# Nanobody variants against endoribonuclease YbeY

The site on endoribonuclease YbeY poses a mixed chemical problem. A helix runs beside a set of strands, and both place hydrophobic side chains close to charged ones. A binder has to cover the greasy surface while compensating any charges it cuts off from water.

Target sequence: MDAAAKRLRISYKKIKDEVLGKEYDLSLAFLSASEMRDVTIRTKNKDKVSNVLSFPLSKTSGEILICRKAAAPFSVGYLFIHGLFHLKGFKHGVRMETQERRILKQFKLRMHEQNSHRN

Starting nanobody (VHH): QVQLQESGGGLVQPGSSLRLSCAASGFFMIGAYYHWVRQAPGKGPEWVSSIDGLGGTINYATSVKGRFSISRDNPSKTLYLQMNSLRPEDSAVYYCAASYTRGTPEELLSGGYRGQGTQVTVSS

Predicted structure:
Amino acid sequence: MDAAAKRLRISYKKIKDEVLGKEYDLSLAFLSASEMRDVTIRTKNKDKVSNVLSFPLSKTSGEILICRKAAAPFSVGYLFIHGLFHLKGFKHGVRMETQERRILKQFKLRMHEQNSHRN
Amino acid sequence: QVQLQESGGGLVQPGSSLRLSCAASGFFMIGAYYHWVRQAPGKGPEWVSSIDGLGGTINYATSVKGRFSISRDNPSKTLYLQMNSLRPEDSAVYYCAASYTRGTPEELLSGGYRGQGTQVTVSS
């Protein structure tokens, strides 16, 4: 009964299961800009609003934080996938980018949002 | 969905120690601050202590510094408050709370991420 509601929705669970496995205990939260700024200061010692942060808790559990207001030009789906590969232990580079593109293609997601309007 | 549950309160004599626990169920907010906030009857809430989700930053209210110790065990998703040298003025309901920013004691208790509290009574 959610077909229309799902046309713009990201299946976070299915993507998480593909990248990290079904047994991985993932927390996903969406933060305001002020919340993300505070977390970024505390964890990265930088006074900015990160678009995505990830924190491993154990080898089988972790957290991804996303700030929608800081996402542009990237889609939320991409930021989530990016966070998943960080939790999986990847570092920025060609190997991570290749895996991100594979997942984006598999789930028919775009890396960037197409926004037509801003104040 | 984080659910928080405090335990370990009780009636004790001045100078005693108690250890409060706060168990999280569901997922654990790793990047959040965790806090202890207390409220005595007829008084506003008072911030007691905070620890960040990664365990790096710990802060105490001046009134408890040197007597209380906050800690967390991420694998068990449990927050602790060790309270030593208890005084009658420490009597209160103690709440644990979680947030991604600092807030006033009132904001921390009004948010959706707090427990129901555990009573600590220090009386001779």

Every structure and binding effect described here is a prediction model's best guess, presumably reasonable but never measured. Numbering is sequential along each chain and follows no antibody scheme. Residues belong to the binder unless marked as the target's.

## The three binding loops

The first candidate carries Y100->D in CDR3. The starting design has no reliable placement on the target, so Y100 has no assignable partners. Predicted affinity decreases, and the start remains the working design. The variant is not reliably placed either, so contacts cannot explain the cost of trading an aromatic ring for a short acid.

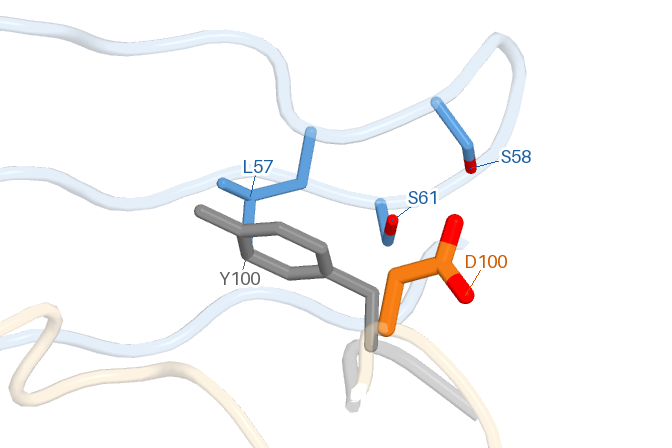
Y100->D near target L57, S58 and S61, with the old binder laid onto the new pose, the old side chain in gray, the new one in orange and target residues in blue. Throughout, dashed lines are the polar contacts of just the one model drawn; the discussion ignores those that don't recur across predictions.

Next, F27->L exchanges an aromatic CDR1 residue, its partners also unknown, for a branched aliphatic one. Computed binding is essentially unchanged, and F27 stays. The pose is still uncertain, so this says little about what the position would prefer in a formed interface.

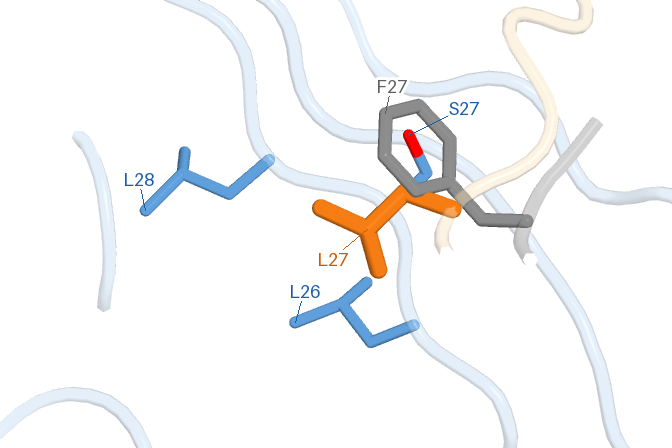
F27->L with target L26, S27 and L28.

I30->F + L54->E enlarges a hydrophobic side chain in CDR1 and puts a charge into CDR2, again with no trustworthy contacts beforehand. The pair scores below the working design and is dropped. No dependable pose emerges, and the loss cannot be assigned to either replacement.

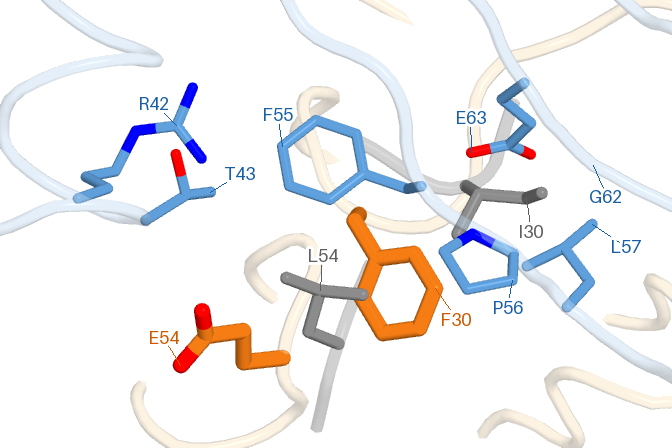
I30->F + L54->E among target residues including R42, F55, L57 and E63.

## CDR3 and CDR1 around the target helix

T101->K replaces a short, beta-branched CDR3 residue of undetermined contacts with a long, positively charged one. Predicted affinity increases, and K101 enters the working design. The complex now has a credible pose, in which K101 hydrogen-bonds to target S34 and lies against target E35 and D38. Lysine probably suits this acidic face of the helix through both reach and charge, although no salt bridge is modelled.

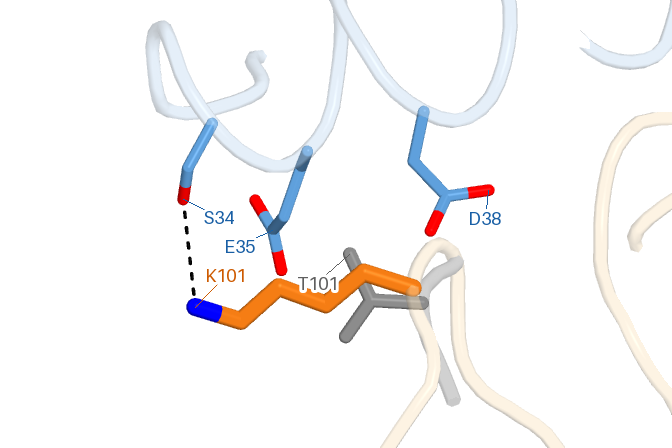
T101->K with target S34, E35 and D38.

G31->D adds a side chain in CDR1 where the glycine backbone hydrogen-bonds to target R42 and E63. This candidate is predicted to bind far more weakly, so G31 is retained. The nanobody no longer settles in a convincing position. Glycine likely lets the backbone approach closely, whereas aspartate would crowd that space and bring a negative charge near target E63.

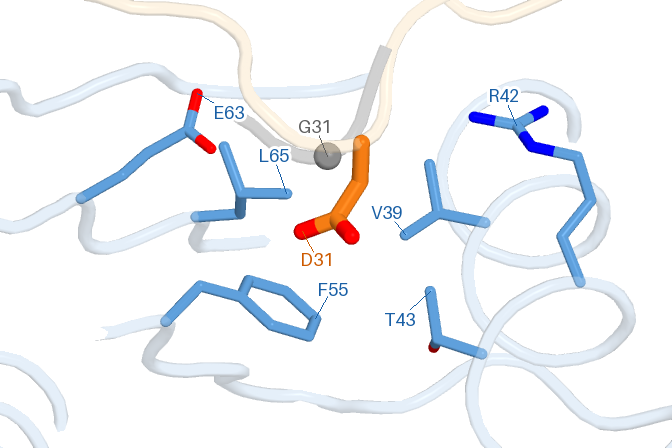
G31->D with target V39, R42, T43, F55, E63 and L65.

K101->T + R102->P alters two neighbours in CDR3. K101 contacts target S34, E35 and D38, while R102 only grazes target D38. Computed binding goes down sharply, and neither replacement is kept. The pose becomes uncertain again. Threonine undoes the earlier gain and proline may restrict the loop as well, but this candidate does not separate their effects.

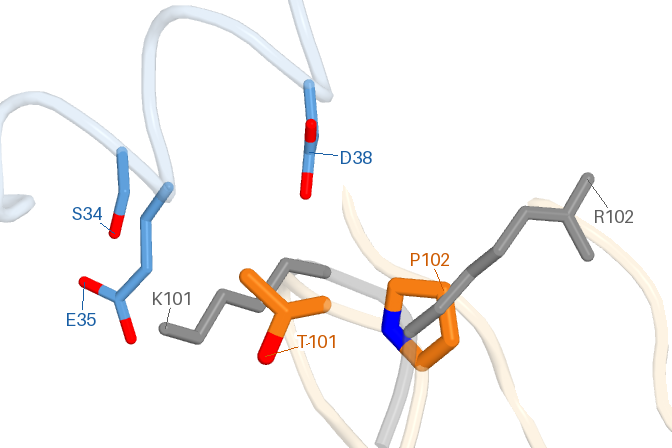
K101->T + R102->P beside target S34, E35 and D38.

In CDR1, Y33->Q swaps a ring resting against target R42 for a slimmer, flexible amide. Predicted affinity increases greatly, and Q33 joins K101 in the working design. Glutamine still rests on target R42, and the contact changes lie in CDR3. R102 gains a salt bridge to target D38, K101 stops packing against that aspartate, and Y100 gains packing against target E63. Removing the bulky ring plausibly lets the neighbouring loop seat better, so a replacement may matter mostly through other residues.

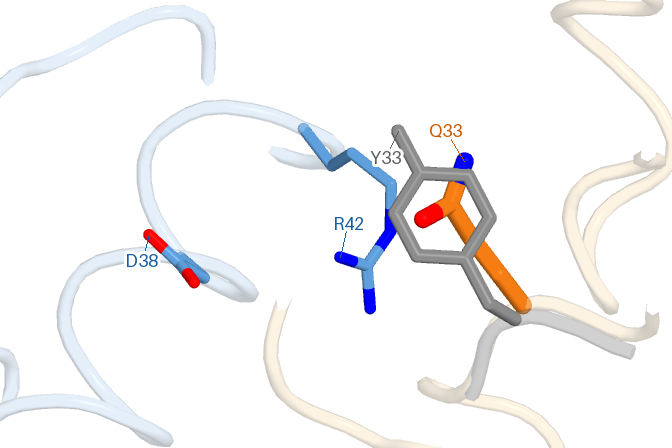
Y33->Q with target D38 and R42.

R102->P now comes alone, at an arginine that holds target D38 through both a salt bridge and a backbone hydrogen bond. The replacement is expected to hurt badly, and R102 stays. Proline merely lies against target D38, as K101 again does, while packing is lost between Y100 and target E63 and between K101 and target S34. Proline has neither a positive charge nor a backbone NH, which likely explains why both polar links disappear.

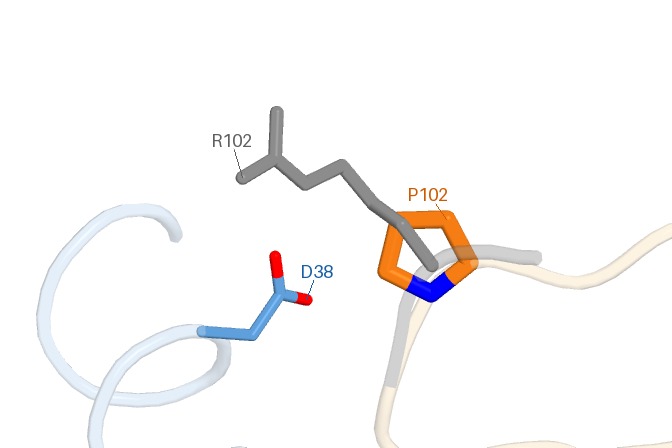
R102->P beside target D38.

Y100->F removes a single hydroxyl. The tyrosine lies against target L31, E35, V39, E63 and L65, hydrogen-bonds to target E63, and makes a backbone hydrogen bond to target R42. The candidate scores far below the working design and is set aside. Phenylalanine keeps the backbone bond and most of the packing but loses both contacts with target E63. At target D38, the R102 salt bridge disappears and K101 packing returns. The hydroxyl appears to satisfy a carboxylate at the edge of a hydrophobic patch, and may help position the rest of CDR3.

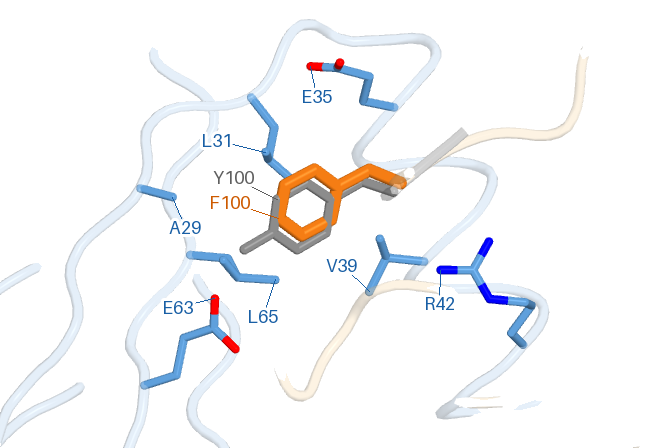
Y100->F among target A29, L31, E35, V39, R42, E63 and L65.

G31->K + R102->L changes both the glycine bonded to target R42 and E63 and the arginine paired with target D38. Predicted affinity decreases steeply, leaving the working design as it is. No reliable pose remains. Leucine cannot form a salt bridge, and lysine may be too large for the glycine's place. Crowding would also fit the aspartate result at position 31, but either replacement could be responsible here.

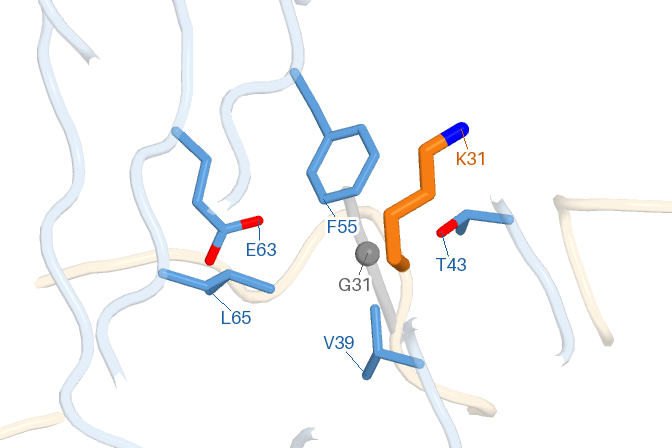
G31->K with target V39, T43, F55, E63 and L65.

## CDR1 between the strands and the helix

F27->M + I30->L changes the shape of two hydrophobic side chains. F27 touches target S27, while I30 lies against target F55, L57, G62 and E63 and bonds to that glutamate through its backbone. This candidate is predicted to bind more tightly, and both replacements are carried forward. M27 keeps target S27 and also reaches target L57 and G62. L30 retains the backbone bond and target F55 and L57 but gives up its other packing, and Y100 no longer packs against target E63, though their hydrogen bond persists. Flexible methionine may follow the strand surface better than a rigid ring, but the gain can only be credited to the pair.

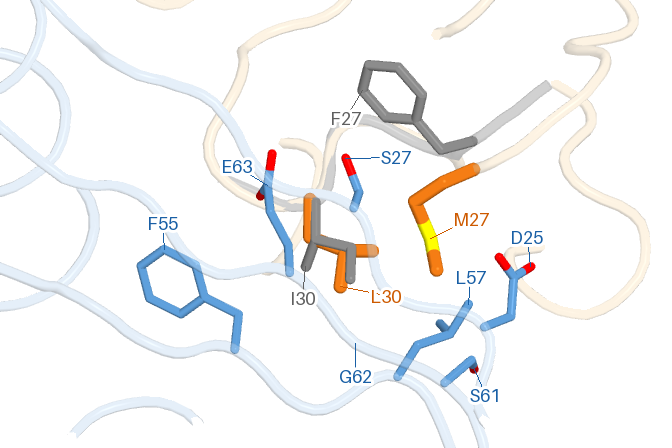
F27->M + I30->L with target residues including S27, F55, L57, G62 and E63.

A32->E puts an acid where alanine only brushes target R42. Computed binding goes down a long way, and A32 is kept. The variant cannot be placed with confidence, so there is no evidence of the salt bridge that a nearby arginine might suggest. Glutamate may be too large here, or may disturb the bonds that target R42 makes with the G31 and Y100 backbones.

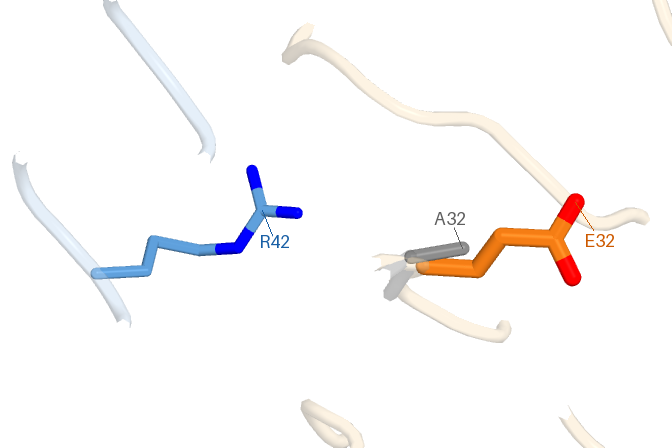
A32->E beside target R42.

M29->L + L30->I makes two conservative exchanges. M29 has only glancing contact with target E63, while L30 covers target F55 and L57 and makes a backbone bond to target E63. The pair scores far below the working design and is discarded. I30 keeps the same contacts and L29 just skims target S27 and E63, but L54 loses target F55 and framework N74 loses target L57. A change in loop shape may shift these outer contacts. Isoleucine at position 30 served in earlier working designs, which casts some suspicion on L29 without isolating it.

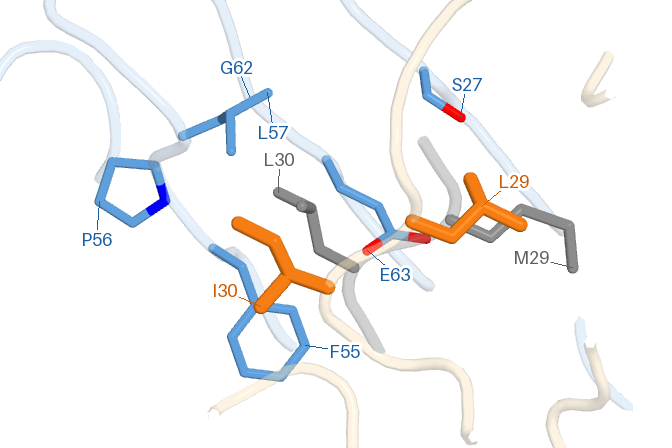
M29->L + L30->I with target S27, F55, P56, L57, G62 and E63.

## Helix and strand contacts of CDR3 and CDR1

K101->P replaces the lysine that hydrogen-bonds to target S34 and, in this working design, lies along target S34, E35 and D38. The variant is predicted to bind much more weakly, so K101 remains. Its placement on the target is unresolved. Proline, like threonine, lacks lysine's length and charge, and it may also distort the backbone between Y100 and R102.

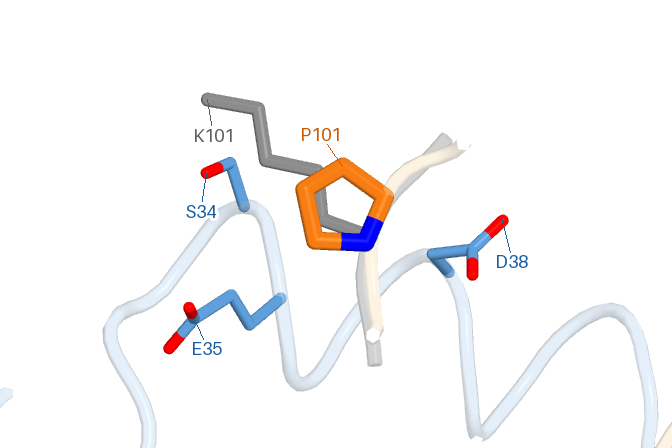
K101->P with target S34, E35 and D38.

M27->N + Y100->D introduces two short polar side chains. M27 spans target S27, L57 and G62, while Y100 sits against target A29, L31, E35, V39 and L65 and hydrogen-bonds to target R42 and E63. Predicted affinity decreases heavily, and neither replacement is adopted. No trustworthy pose is found. Both changes remove hydrophobic surface, and aspartate would probably be repelled by target E35 and E63, though their separate costs are unknown.

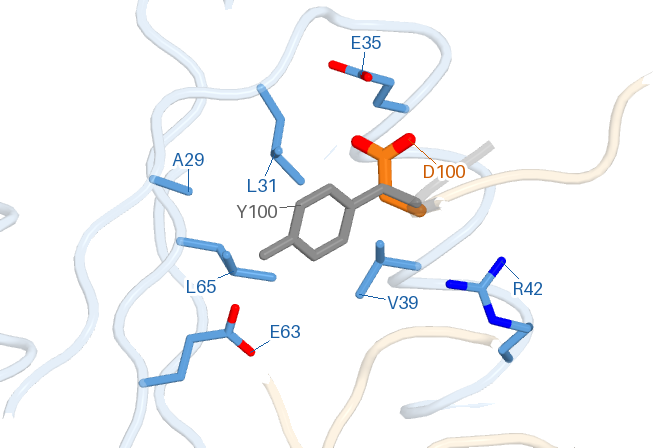
Y100->D, with the variant laid onto the earlier design's pose, among target A29, L31, E35, V39, R42, E63 and L65.

## The whole interface

The best design of the series carries F27->M + I30->L + Y33->Q + T101->K. It is predicted to bind far more tightly than the start, and its interface is modelled with confidence.

Final sequence: QVQLQESGGGLVQPGSSLRLSCAASGMFMLGAQYHWVRQAPGKGPEWVSSIDGLGGTINYATSVKGRFSISRDNPSKTLYLQMNSLRPEDSAVYYCAASYKRGTPEELLSGGYRGQGTQVTVSS

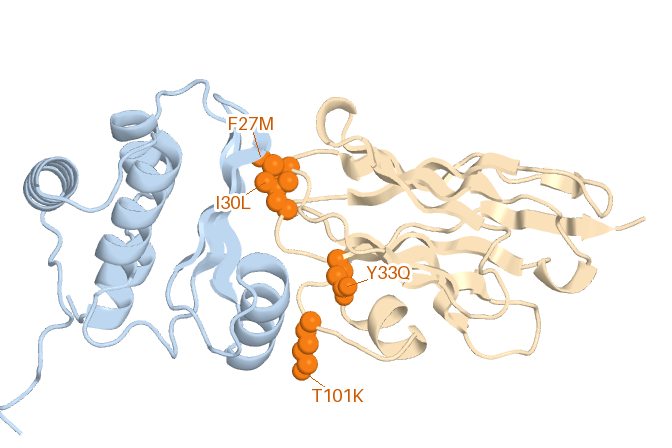
The final complex, with the target in pale blue, the binder in pale orange and side chains that differ from the start as orange spheres.

Along the helix, the predictions favor three consecutive CDR3 residues. Y100 offers a ring for the patch around target L31, V39 and L65, plus a hydroxyl for target E63. Long, positive side chains suit the next two positions, with K101 at target S34 and E35 and R102 paired with target D38.

In CDR1, they favor glycine at 31 for backbone bonds to target R42 and E63, alanine over glutamate at 32, and glutamine over tyrosine at 33. Across the strands, M27 and L30 together supply nonaromatic hydrophobic cover around target F55 and L57, supported by L54 and N74. Framework Q1 hydrogen-bonds to target S27 and K77 forms a salt bridge with target D25, though neither position is varied here.

The predictions disfavor proline at 101 or 102, acids at 31, 32 or 100, and loss of the Y100 hydroxyl. A nearby opposite charge is not reason enough to add a charged side chain, and even conservative exchanges, such as the pair at 29 and 30, can carry a large computed cost.